Designing a minibinder against Paenibacillus FliT

The target is the flagellar protein FliT from Paenibacillus: MNREEILEQLQSKYSEIVKCNQITLYYELEKEIDSCYEVLQSSSQDAYSEKELNLLQEVASLHQTIVGMMEVKKQQMTKLNQLAKDNYARTAVTESYFFDKQS

The starting design is a 77-residue minibinder: MKEIIKILRELLPKLIALLAIVASALASAIEKLKKGENDEDDTEIVQNIIEVLREIKKEFKEVAKEILEFEEEEEKQ

The binder lays two helices along a mostly helical site. Its first helix follows the target from Leu53 to Lys74. Its second covers hydrophobic target residues, including Tyr26, Tyr37, Ile66, Val67 and Met70, and forms salt bridges with the target's Glu30, Asp34, Glu38 and Lys73. All structures and binding effects described here are computed predictions, not experimental findings.

Each variant is compared with the baseline, the best design so far. Edits are always to the binder, and the residues an edited position touches belong to the target.

T43K/I56V changes two positions in the second helix. Thr43 rests against the target's Gln45 and hydrogen bonds to its backbone, while Ile56 touches His63. Predicted binding is essentially unchanged, and neither edit is kept. Lys43 gives up the hydrogen bond but lies along the target loop from Gln45 to Ala47, perhaps an even trade. Val56 still reaches His63.

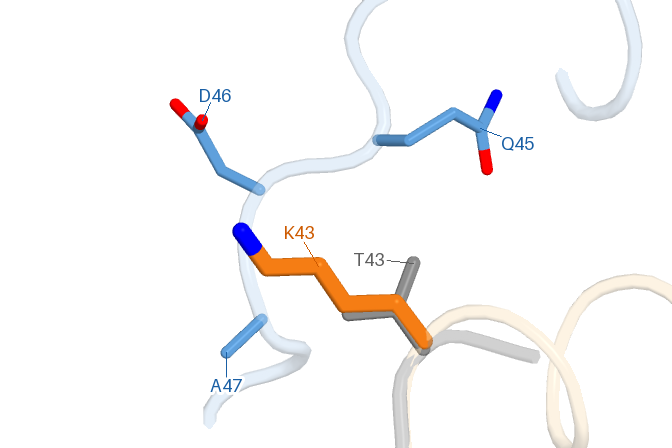
T43K beside target Gln45, Asp46 and Ala47, with the old side chain gray, the new one orange and target residues blue. Only one of the repeated predictions is pictured each time, with dashes for its possible hydrogen bonds; the text follows the consensus of the predictions, so the two can differ.

I67E/F70L lies toward the end of that helix, where Ile67 meets the target's Ile23 and Lys73, and Phe70 meets Met77 and Leu80. Predicted affinity holds level, so the baseline stays. Glu67 loses Ile23 but touches Thr24 and forms a salt bridge with Lys73, and Leu70 keeps only Met77. The new charge pair may offset the lost hydrophobic contact.

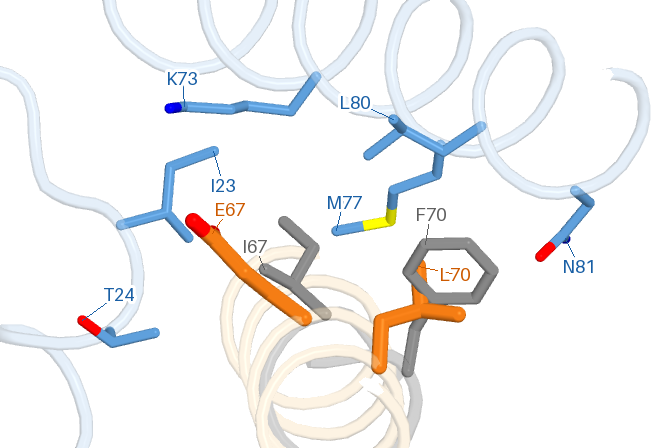
I67E/F70L with target Ile23, Thr24, Lys73, Met77 and Leu80.

In E51Q/F60Y, Glu51 only grazes the target's Gln41, whereas Phe60 sits amid Tyr26, His63, Ile66, Val67 and Met70. The pair is computed to be neutral and is dropped. Gln51 hydrogen bonds to Gln41, and Tyr60 keeps the ring's contacts while bonding to the His63 backbone. New hydrogen bonds may do little more than repay the cost of removing water from the polar groups.

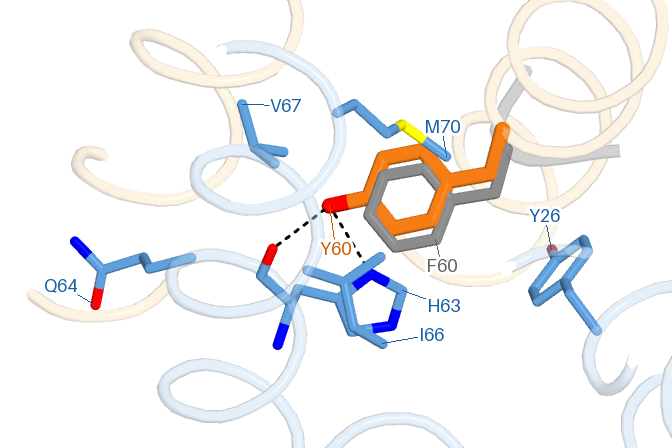
F60Y among target Tyr26, His63, Ile66, Val67 and Met70.

S24Y/L53R replaces Ser24, at the fringe of the target's Gln64, and the binder's Leu53, which lies against Tyr37 and His63. Predicted binding is far weaker, and the variant is discarded. The model cannot place this binder reliably, so its contacts are unknown. Burying a long, charged arginine in a leucine's space is a plausible cause, though the bulkier Tyr24 could contribute.

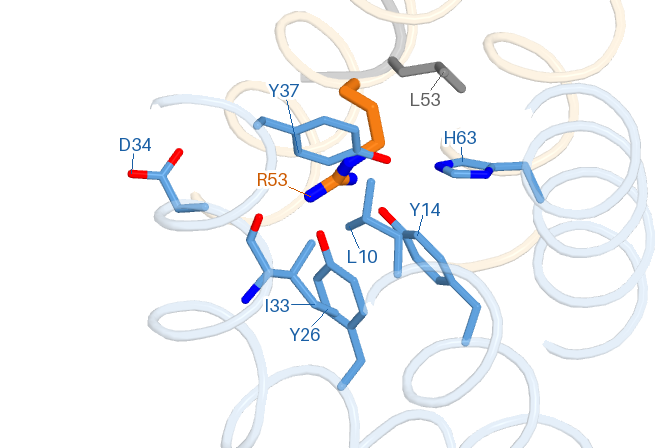
L53R, with the variant laid onto the earlier design's pose, near target Ile33, Asp34, Tyr37 and His63.

V46A/F60L shrinks Val46, which touches the target's Tyr48, and Phe60, in the patch around Tyr26 and Met70. There is no appreciable change in predicted affinity, and the baseline stands. Ala46 still touches Tyr48. Leu60 retains Tyr26, Val67 and Met70 but loses His63 and Ile66, which suggests that this patch does not require an aromatic ring.

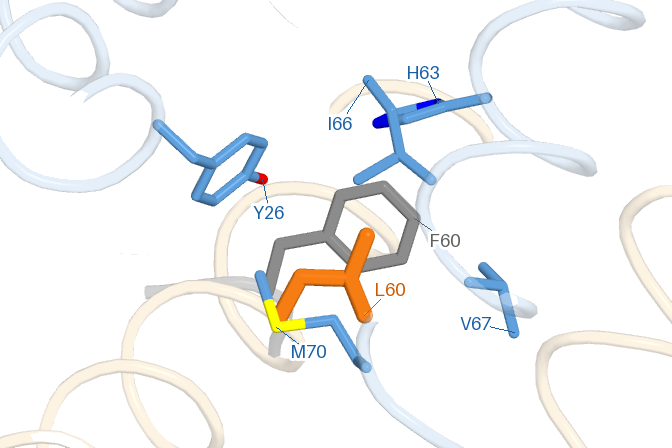
F60L with target Tyr26, His63, Ile66, Val67 and Met70.

K57Q/L68I alters Lys57, which forms salt bridges with the target's Glu30 and Asp34 and lies along Ile33 and Tyr37, and Leu68, which touches Thr24 and Tyr27. Predicted binding stays about the same, so neither edit carries forward. Gln57 loses both salt bridges but keeps much of the packing and adds hydrogen bonds to Tyr26 and the Glu30 backbone, which probably compensate. Ile68 keeps the same neighbors.

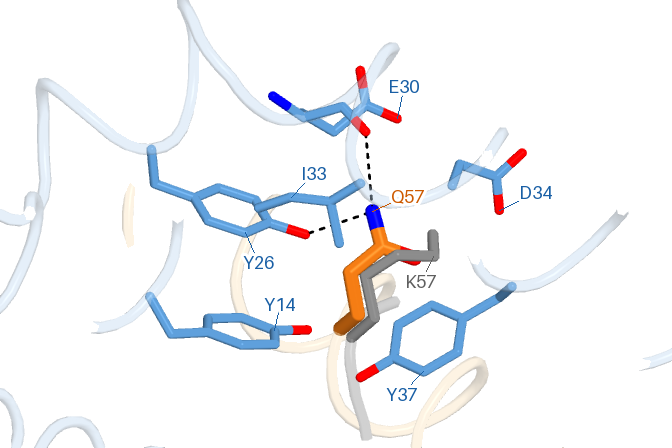
K57Q with target Tyr26, Glu30, Ile33, Asp34 and Tyr37.

E71Q removes the charge from Glu71, the salt-bridge partner of the target's Lys73. Computed affinity hardly moves, and the edit is set aside. Gln71 only brushes Thr24 and Lys73. This peripheral salt bridge seems to be worth little, as is common where water competes for both charges.

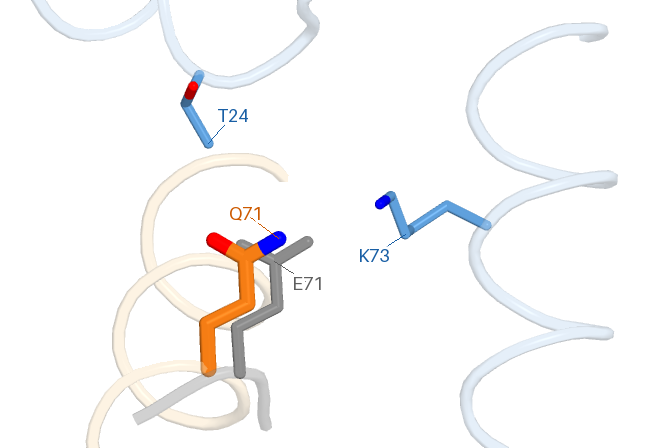
E71Q near target Thr24 and Lys73.

F60M puts a flexible thioether in place of the ring that contacts the target's Tyr26, His63, Ile66, Val67 and Met70. Predicted binding is stronger, and this becomes the baseline. Met60 touches the same five residues, while the first helix adjusts: binder Leu12 takes over from Ile16 against target Met70 and Glu71, and binder Leu8 replaces Pro13 against Lys74. Methionine may combine the reach that leucine lacks with a pliability that the rings lack, letting the helices settle differently.

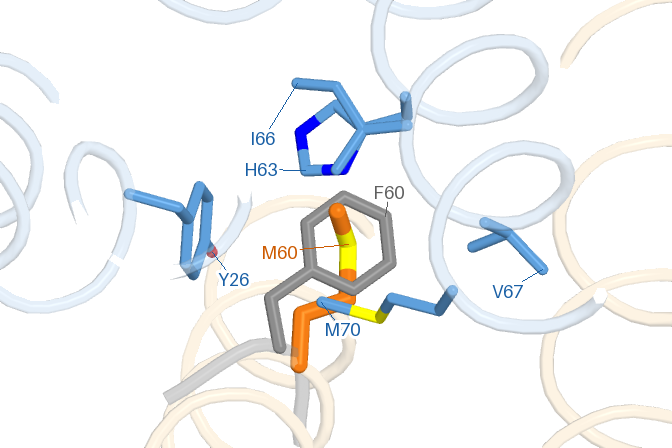
F60M among target Tyr26, His63, Ile66, Val67 and Met70.

A23Q/A64L enlarges an alanine in each helix. In the current baseline, Ala23 scarcely reaches the target's Gln57, and Ala64 touches Tyr27. Predicted affinity rises, and both edits join Met60 in the baseline. Gln23 lies against the target's Ala60 and hydrogen bonds to its Gln64, while the binder's Leu64 reaches target Ile23 and Tyr26. Each plausibly fills spare room with suitable chemistry, but their contributions cannot be separated. At the edge, the binder's Ile5 now touches Met77, and its Lys2 comes near the target's like-charged Lys85.

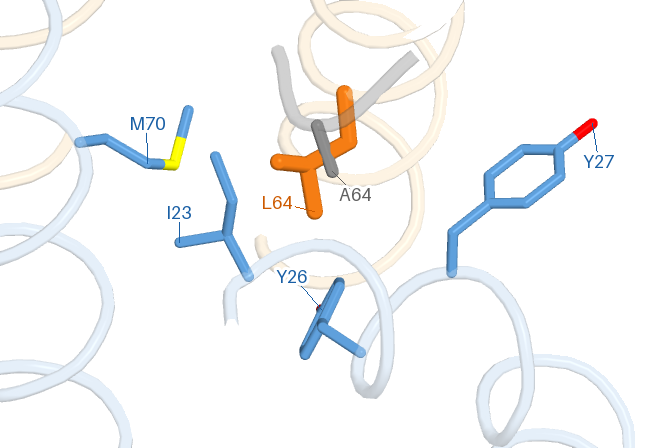
A64L with target Ile23, Tyr26, Tyr27 and Met70.

L53S/E74L changes the binder's Leu53, now nestled against target Tyr37, Ala60 and His63, and Glu74, which has no lasting contact. The pair is computed to be strongly unfavorable and is not kept. Neither new residue holds a contact with the target. Serine probably leaves a hollow where leucine fitted. With the arginine variant, this points to a need for a hydrophobic side chain at position 53, although neither edit is tested alone.

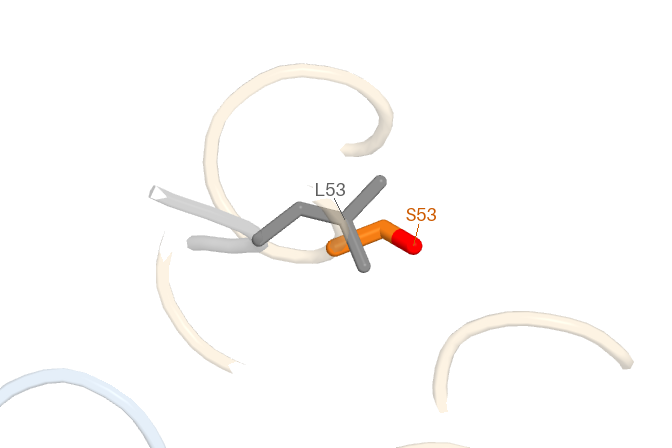
L53S, with the old binder laid onto the new pose and no target residue close enough to draw.

L19R/E71Y replaces Leu19, which lies on the target's His63 and Gln64, and Glu71, still paired with Lys73. Predicted affinity falls sharply, leaving the baseline as it is. Arg19 hydrogen bonds to Gln64 but loses His63, and the binder's Leu12 and Leu15 lose Met70 and Val67, respectively. Tyr71 touches Lys73 and Met77 and bonds to Gln76. Since E71Q shows little dependence on the salt bridge, a charge disturbing the first helix's hydrophobic face is a reasonable suspect, though the tyrosine's bulk may also matter.

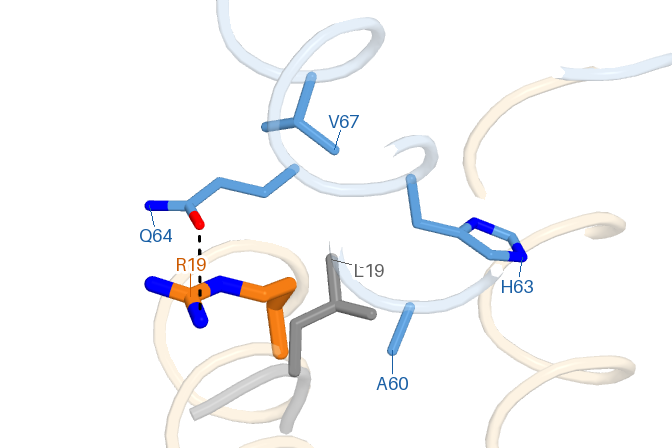
L19R with target Ala60, His63, Gln64 and Val67.

I5S trims a side chain that rests on the target's Met77 and Asn81. Predicted binding is much the same, and Ile5 stays. Ser5 makes no persistent contact, but the binder's Leu8 picks up Met77, and Lys2 no longer sits near target Lys85. This end of the interface appears able to rearrange at little net cost.

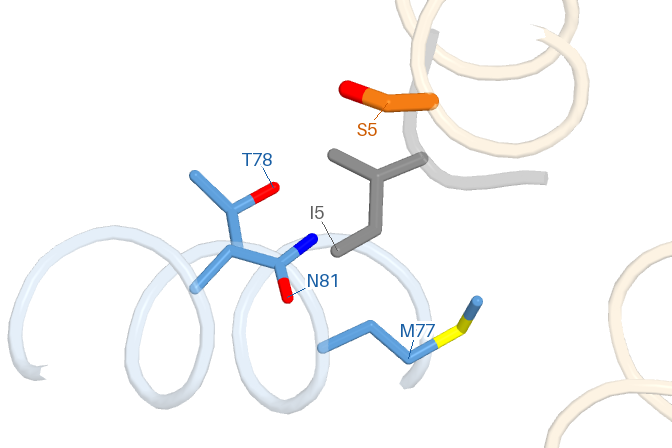
I5S near target Met77, Thr78 and Asn81.

Q23S/L64W revisits Gln23, which touches the target's Ala60 and bonds to its Gln64, and Leu64, which touches target Ile23 and Tyr26. Predicted binding is weaker, so the baseline keeps glutamine and leucine. Ser23 touches Gln64 without the hydrogen bond. Trp64 extends to Ile66, Met69, Met70 and Lys73, but the binder's pose shifts and its N-terminus loses contacts. The indole may be too large for the original seating, and the lost hydrogen bond may add to the cost.

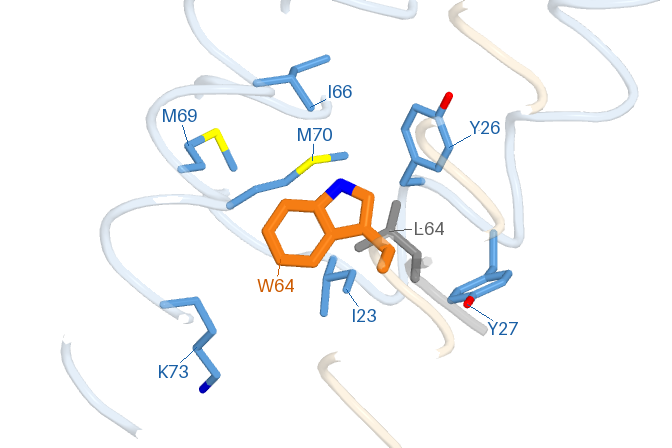
L64W with target Ile23, Tyr26, Ile66, Met69, Met70 and Lys73.

V46I adds one carbon to Val46, which now touches the target's Tyr48 and Leu53. The edit is computed to make no real difference and is left out. Ile46 has the same two partners, so the extra carbon apparently finds little new surface to cover.

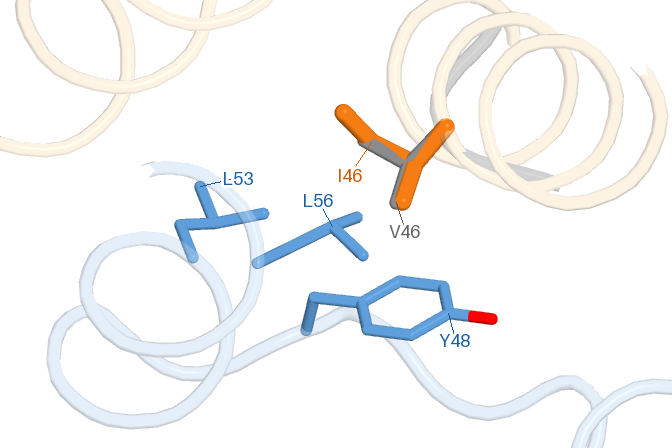
V46I with target Tyr48, Leu53 and Leu56.

V46W/M60W puts tryptophan at Val46, beside the target's Tyr48 and Leu53, and at Met60, in the patch between Tyr26 and Met70. Predicted affinity falls steeply, and both edits are dropped. Trp46 adds Leu56 and Trp60 adds Tyr14, yet the binder's Met1 and Ile4 lose their hold on target Asn81 and Met77. Both positions tolerate smaller side chains in other variants, so crowding at either or both is a likely explanation.

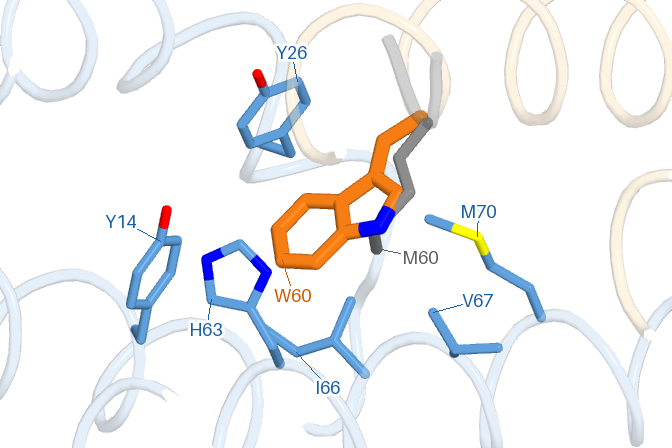
M60W among target Tyr14, Tyr26, His63, Ile66, Val67 and Met70.

K2Q/A25K changes Lys2, close to the target's positively charged Lys85, and Ala25, which has no stable target contact. The pair is computed to be favorable and becomes the baseline. Gln2 only skims Asn81 and Lys85, and Lys25 also stays clear of the target. Relief of charge repulsion is the simplest inference, but Lys25 could act through the binder's helix or surface charge in ways the contacts do not show.

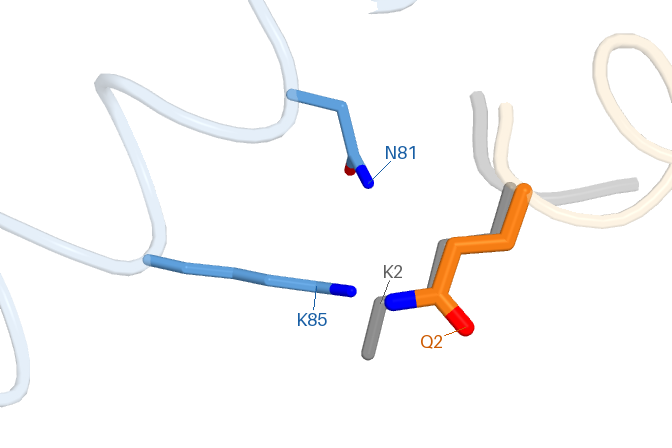
K2Q near target Asn81 and Lys85.

The best design overall carries K2Q/A23Q/A25K/F60M/A64L, and its predicted binding is far stronger than the starting design's, with a confidently modelled interface: MQEIIKILRELLPKLIALLAIVQSKLASAIEKLKKGENDEDDTEIVQNIIEVLREIKKEMKEVLKEILEFEEEEEKQ

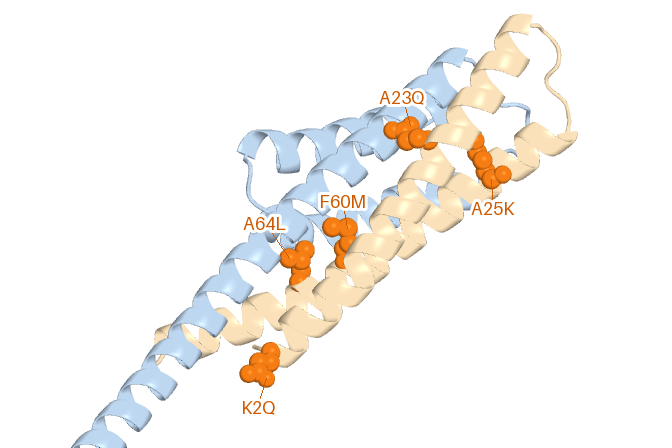
The final complex, with the target pale blue, the binder pale orange and side chains that differ from the start as orange spheres.

For this target, the predictions favor a hydrophobic center built from medium-sized side chains. The clearest preference is methionine at binder position 60, against target Tyr26, Ile66 and Val67. Paired edits also support leucine at 53 against Tyr37 and His63, leucine at 19 against His63 and Gln64, and leucine at 64 against Ile23, Tyr26 and Met70.

Around that center, the favored design has glutamine at 23 to bond with the target's Gln64, and a neutral residue at 2 near Lys85. Binder Arg54, Lys57 and Lys61 complement the target's acidic Glu30, Asp34 and Glu38, although glutamine appears acceptable at 57 and the other two are untested. Positions 5, 43 and 46 tolerate the modest changes tried, and the salt bridge from 71 seems dispensable.

The predictions argue against arginine at 19 or 53, serine at 53, and tryptophan at 46, 60 or 64, with the caveat that each comes alongside another edit. Side chains that fit the available space fare better in these models than ones that simply touch more of the target.